The binder covers a mostly helical surface of prephenate dehydrogenase, where leucines, valines, isoleucines and alanines form a nonpolar strip dotted with polar side chains. It is an 80-residue minibinder that starts with its first helix lying along this strip. All structures and binding effects here are computed rather than measured, with a model scoring each interface.

Target sequence: MADLINTLQNQIDRLEQQISLANEQQYQEPYFDEQLFQTNNIVTDKAFYLAKIKQTYQALMANIKSEKVEQITFLSDTLVNQIAALTRELATHNLRRKDLKNIFEETLAQKHMRHLDYLRRLQEMKYELELSPDVINQSKIAALDNRIYRCEQAINKIELEMENDGNLAE

Starting binder: SPPLTEEEIEDLETYAPMLEGLIEVYRQLAKFLAELYAHHNGEHGDHHHLHEQIEAVMDLLIKTILGEEEYEEIMEMLAQ

Co-folded model of the target and the binder:
């Protein structure tokens, strides 16, 4: 019980913090069904969705006190779906994708080109940071070096797969 | 797995605690509901399907953003 309450409160607090820190609010059509938050209206303020989550949380807490099992079950399902929807929306806010399914249907050649383009962007960012010898840039350069290394390892793996795939199937 | 833009990677590093927190919400709620149903004898809800759906959506989201290798590293950290 206390672990559940703490876990829920912590996640709601994280959502609230991220919403209050997000000053680049532009309208985006949400990826979830608005009916999940009991609204048919177009809403541009993510604080509205958080307020609905808080309402569901308070209703769940009240029904736990009353031990109304069917209501606890329903409200738990609603709350988890609401939290997951808003978490996903915030986590993918800057991703402007028309179709997430196309990412999973990517060919090896497309995947290879995409990773090469990402490596090029990382190297360009690193180069620009190296032109400005600031102490803050050194920590950013170290982070970019880690990303570059991981991208290079992914490219090597993709190239090995392309070599094997070219021998076996197309 | 698709590579992400610098902005997308920065977003993932910002939201990783939120995604970990969501997984913990799932775990604690599943534990609570299992205990509730055991206490009330035979009042089983069909909540395994809901938890499976949430986990599948989170897996898809994380894999889409991070790629499979980084997803597996994060899941290993979370599983401990």
């Amino acid at each position: 019980m206390a672990d559940l309450i703490n876990t829920l409160q912590n996640q709601i607090d994280r959502l609230e913090q991220q919403i209050s820190l997000a000053n680049e609010q532009q309208y985006q059509e949400p990826y979830f069904d608005e009916q999940l938050f009991q609204t048919n209206n177009i809403v541009t303020d993510k604080a509205f969705y958080l307020a609905k989550i808080k309402q569901t949380y308070q209703a769940l807490m009240a029904n736990i006190k009353s031990e109304k099992v069917e209501q606890i079950t329903f409200l738990s399902d609603t709350l988890v779906n609401q939290i997951a929807a808003l978490t996903r929306e915030l986590a993918t806010h800057n991703l402007r994708r028309k179709d997430l399914k196309n990412i999973f249907e990517e060919t090896l050649a497309q995947k290879h080109m995409r990773h090469l383009d990402y490596l090029r962007r990382l190297q360009e960012m690193k180069y620009e940071l190296e032109l400005s010898p600031d102490v803050i840039n050194q920590s950013k350069i170290a982070a970019l070096d880690n990303r570059i290394y991981r991208c290079e390892q992914a490219i090597n793996k993709i190239e090995l797969e392309m070599e094997n795939d070219g021998n076996l199937a197309e | 797995s698709p590579p992400l833009t610098e902005e997308e990677i920065e977003d993932l590093e910002t939201y990783a605690p939120m995604l970990e927190g969501l997984i913990e919400v799932y775990r604690q709620l599943a534990k609570f509901l299992a205990e509730l149903y055991a206490h009330h004898n035979g009042e089983h809800g069909d909540h395994h399907h809901l938890h499976e759906q949430i986990e599948a959506v989170m897996d898809l989201l994380i894999k889409t953003i991070l790629g499979e290798e980084e997803y597996e590293e994060i899941m290993e950290m979370l599983a401990q």

## Mutant 1: L29F+G42H

In the binder's first helix, Leu29 rests against target Leu4, Ser76 and Val80, while Gly42 makes no lasting contact. Predicted binding is greatly improved, and both changes are kept. The binder shifts, bringing its Leu60 onto target Val80, and Phe29 adds target Leu8, Leu60 and Leu79 to the old contacts. The ring probably fills a hydrophobic pocket more completely, though neither change is tested alone.

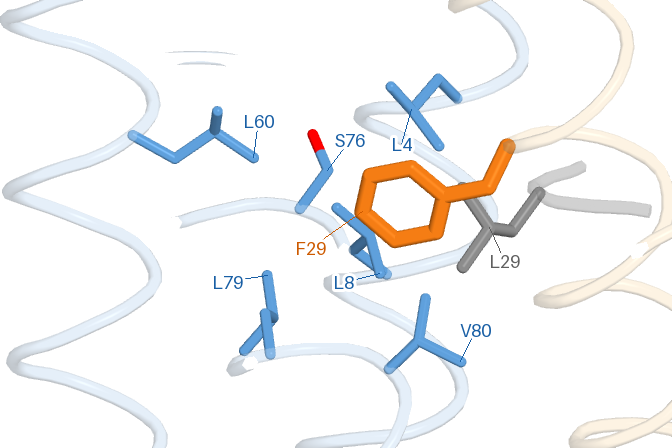
L29F, with the old side chain gray, the new one orange, and target Leu4, Leu8, Leu60, Ser76, Leu79 and Val80 blue. The close-ups each come from a single predicted structure, whose polar contacts are dashed; a bond that most other predictions lack is treated as absent in the text.

## Mutant 2: Y15L+F32L

Two first-helix aromatics become leucine: Tyr15, which touches target Ala91, and Phe32, which sits among target Met1, Leu4, Ile64 and Ile72. Predicted affinity decreases sharply, and the pair is dropped. The binder moves, and although Leu15 still reaches Ala91, Leu32 only grazes its neighbors. Lost packing at position 32 is a plausible cause, but Y15L may contribute.

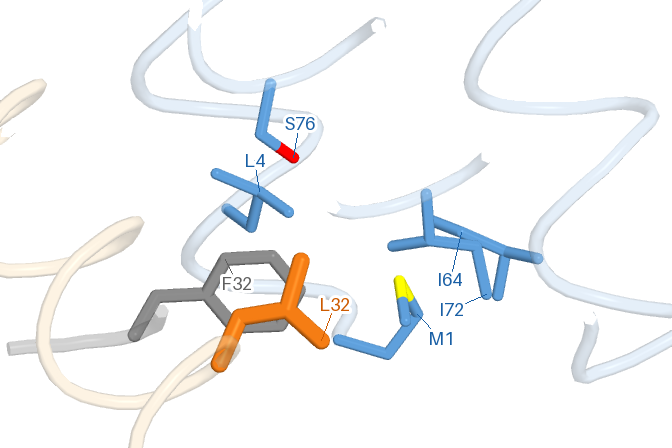
F32L beside target Met1, Leu4, Ile64, Ile72 and Ser76.

## Mutant 3: Y37R

Tyr37, late in the binder's first helix, leans on target Val69 and hydrogen-bonds to target Thr73. The arginine mutant is far inferior by the score and is set aside. Arg37 finds no steady partner, and the binder shifts. A flexible, charged chain apparently cannot replace a ring that offers both a nonpolar face and a well-placed hydroxyl.

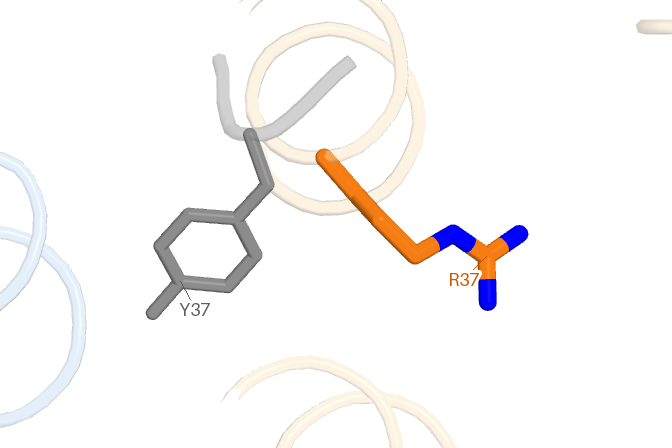
Y37R in close-up.

## Mutant 4: E24Y

Glu24, midway along the binder's first helix, lies against target Thr7. With tyrosine here, predicted binding is strongly reduced, so glutamate stays. The model cannot place this mutant reliably, leaving no contacts to interpret. Added bulk or lost charge could be responsible.

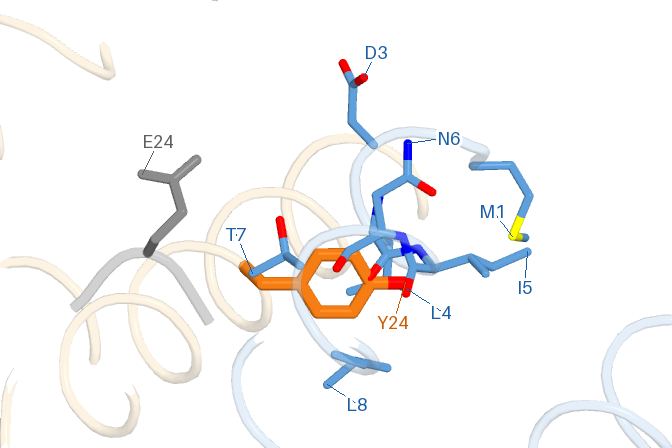
E24Y laid onto the earlier pose, near target Asp3, Leu4, Asn6 and Thr7.

## Mutant 5: F29E

Binder Phe29 occupies the pocket formed by target Leu4, Leu8, Leu60, Ser76, Leu79 and Val80. Glutamate underperforms it by a wide margin in silico and is not kept. In a shifted pose, Glu29 hydrogen-bonds to target Ser76 and the backbone of Asp77, but loses the leucines and sits near Asp77's negative charge. The new bonds probably cannot repay the repulsion and lost hydrophobic packing.

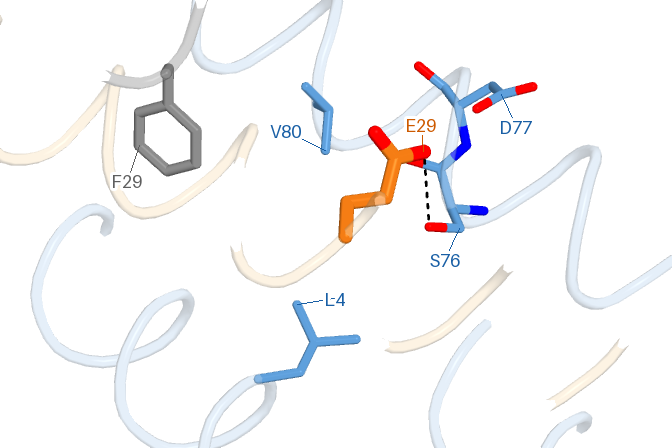
F29E with target Leu4, Ser76, Asp77 and Val80.

## Mutant 6: G21H

Gly21, in the binder's first helix, only brushes target Gln11 and Arg14. Predicted affinity is much lower with histidine, and glycine remains. No dependable pose emerges. One possibility is that the helices pass too closely here to admit a ring.

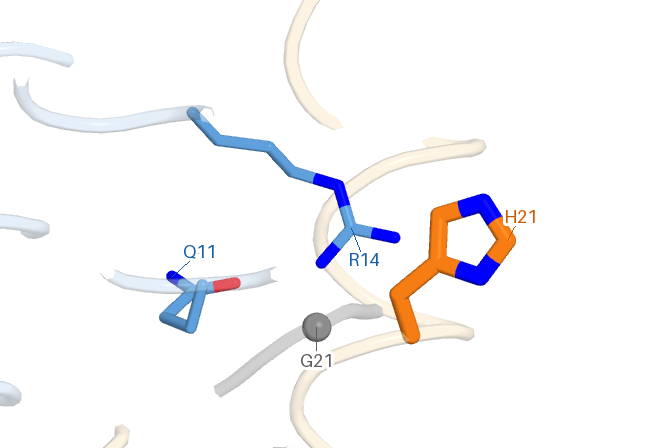
G21H laid onto the earlier pose, beside target Gln11 and Arg14.

## Mutant 7: I65E

Ile65, in the binder's second helix, has no stable partner on the target. Predicted affinity increases, making this the best design so far. Glu65 forms a salt bridge with target Lys157. Further along, binder Glu76 gains target Arg114 and Tyr118, and binder Met77 meets target Ile103. An acidic side chain likely suits this basic region and helps draw the second helix in.

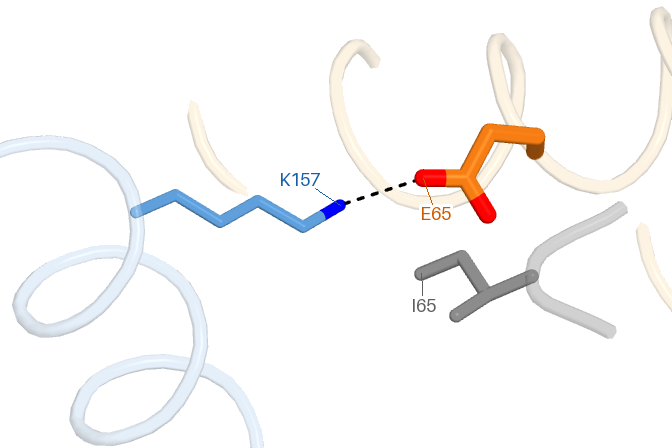
I65E with target Lys157.

## Mutant 8: L78F

Near the end of the binder's second helix, Leu78 contacts target Leu95. Predicted binding is reduced, so the change is discarded. Phe78 makes no persistent contact, suggesting that the rigid ring cannot settle where the branched leucine fits.

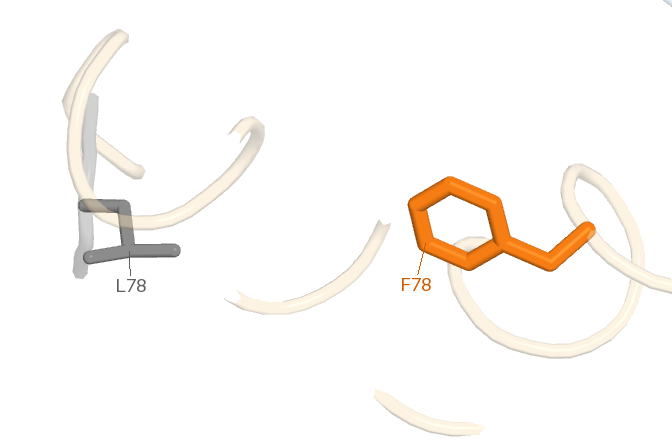
L78F in close-up.

## Mutant 9: V25R+Y26L

In the binder's first helix, Val25 nestles against target Thr7, Leu8 and Gln11, while Tyr26 touches target Val80 and hydrogen-bonds to target Arg88. By the score, this mutant is far inferior to the best design so far, and neither change is kept. Its placement is uncertain. Arginine may crowd a snug site, and leucine lacks tyrosine's hydroxyl, but the two effects cannot be separated.

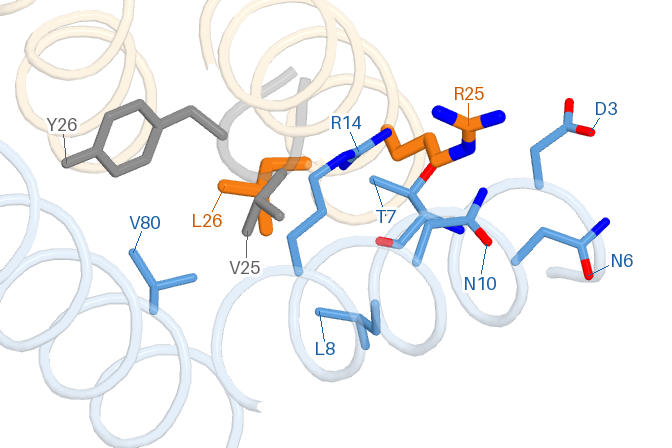
V25R+Y26L laid onto the earlier pose, with target residues including Thr7, Leu8, Arg14 and Val80.

## Mutant 10: K63R

Lys63, in the binder's second helix, donates a hydrogen bond to target Asn81. Predicted affinity decreases steeply, and lysine is retained. Arg63 holds no steady contact, and as the binder moves, its Glu65 and Glu76 lose their salt bridges. Since the charge is the same, arginine's length or broader tip is the likely problem.

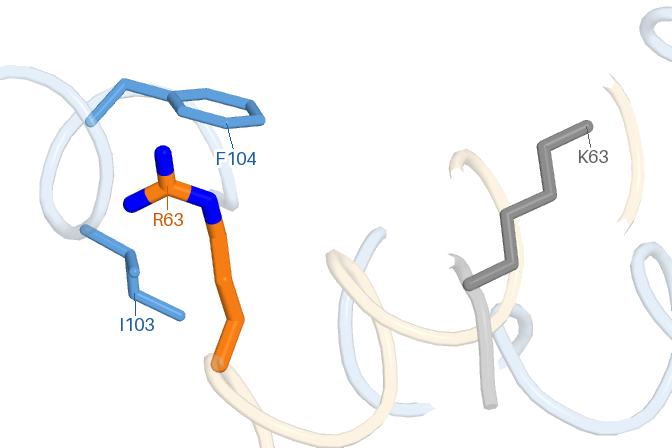
K63R with target Ile103 and Phe104.

## Mutant 11: E24N

Binder Glu24, which rests on target Thr7, now becomes a shorter, neutral asparagine. The mutant underperforms heavily in silico and is dropped. Asn24 still touches Thr7, but the pose changes and binder Glu65, Glu70 and Glu76 lose salt bridges. The local contact does not explain this. Tyrosine and asparagine both remove a negative charge and favor helices less than glutamate does, so either property may matter.

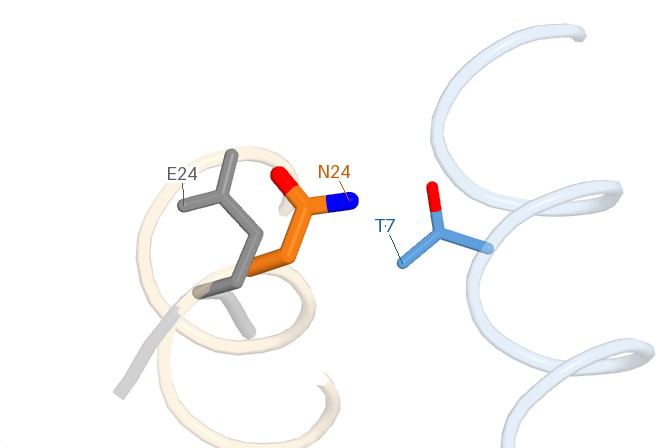
E24N next to target Thr7.

## Mutant 12: Q80S

Gln80, the binder's C-terminal residue, makes glancing contact with target Lys98 and Arg114. Predicted binding is essentially unchanged, and the change is not carried forward. Ser80 merely skims target Arg121, so this loose end probably contributes little.

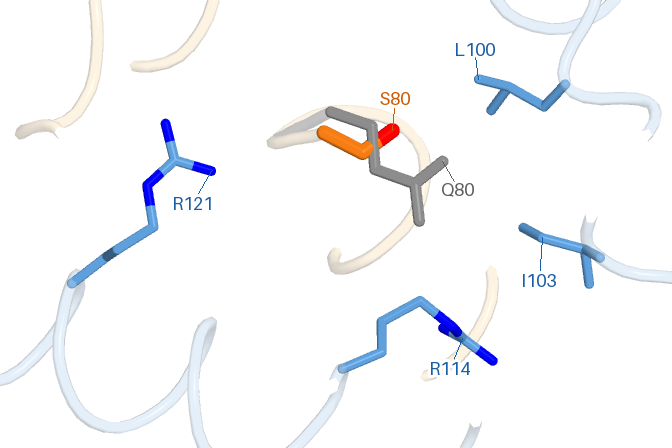
Q80S with target Leu100, Ile103, Arg114 and Arg121.

## Mutant 13: P17S

Pro17 sits within the binder's first helix, lightly touching target Gln11 and Arg14. Predicted affinity is higher with serine, and the change is kept. Ser17 itself only grazes Arg14, but the binder resettles: its Glu7 forms a salt bridge with target Lys98, and its Glu8 meets target Leu100. Binder Glu65 trades target Lys157 for Arg147 and Arg150, while binder Glu76 leaves target Arg114 and Tyr118 for Arg121. Proline distorts helices, so the gain may come from a relaxed backbone.

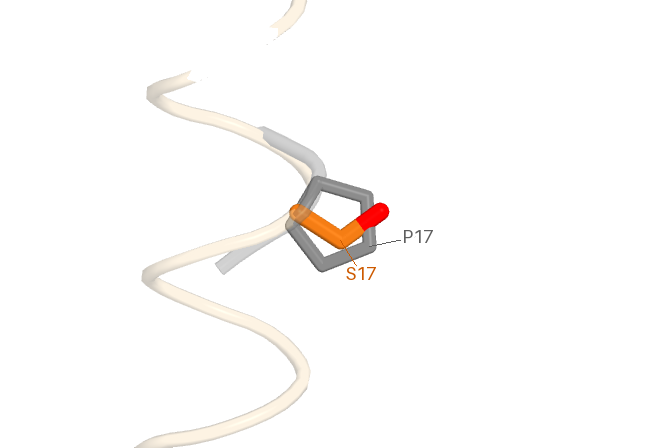
P17S in close-up.

## Mutant 14: M58E+E76M

In the binder's second helix, Met58 lies against target Arg150 and Glu76 pairs with target Arg121. The mutant is about equal by the score, so the best design so far stands. Glu58 has no steady contact, while Met76 touches target Arg114, His115 and Tyr118. Among other adjustments, binder Glu69 gains a salt bridge to target Lys157 and binder Tyr15 loses target Phe104. The gains and losses may simply cancel.

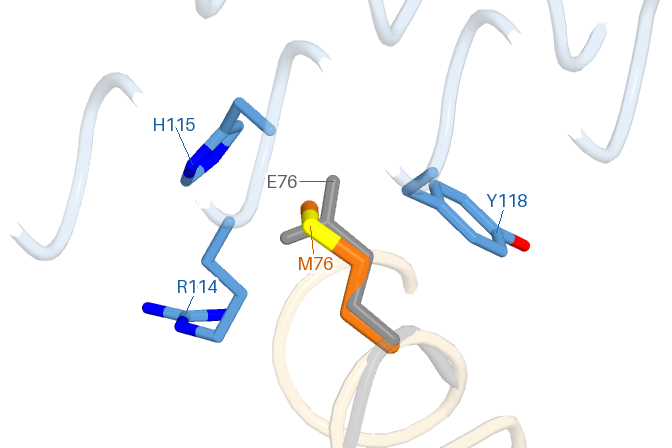
E76M with target Arg114, His115 and Tyr118.

## Mutant 15: L22F

Leu22, in the binder's first helix, fits against target Ile83, Ala84 and Thr87. Predicted affinity decreases, and leucine stays. Phe22 keeps only Thr87. Binder Met18 also loses its backbone hydrogen bond to target Gln11, and binder Lys31 its salt bridge to target Asp3. This site seems too shallow for a ring.

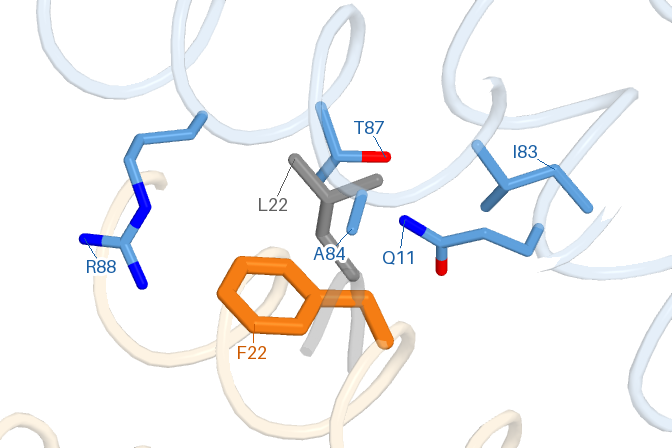
L22F among target Gln11, Ile83, Ala84, Thr87 and Arg88.

## What the target wants

The best design overall carries P17S+L29F+G42H+I65E, and its predicted binding is greatly improved over the start, with a confidently modelled interface.

Final binder: SPPLTEEEIEDLETYASMLEGLIEVYRQFAKFLAELYAHHNHEHGDHHHLHEQIEAVMDLLIKTELGEEEYEEIMEMLAQ

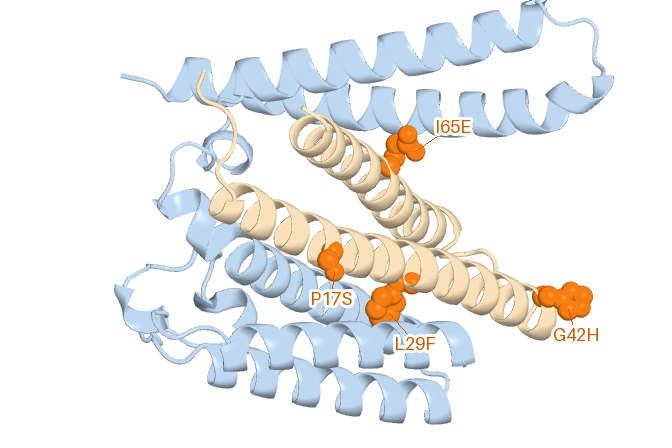
The final complex, with the target pale blue, the binder pale orange and the side chains that differ from the start as orange spheres.

The predictions favor a first helix whose side chains match the depth of the target's nonpolar strip: phenylalanine at binder position 29, the smaller leucine at 22, and tyrosine at 37 for packing and a hydrogen bond. Tyr15, Val25, Tyr26 and Phe32 also look worth keeping, though they are tested only in pairs. The same helix does best with glycine at 21, glutamate at 24, and serine in place of proline at 17.

On the second helix, the predictions favor glutamate at 65 facing the target's basic residues, lysine at 63 for target Asn81, and leucine at 78. Positions 58, 76 and 80 appear more tolerant. The changes to avoid, by these predictions, are a negative charge at 29, rings at 21, 22, 24 or 78, asparagine at 24, and arginine at 37 or 63.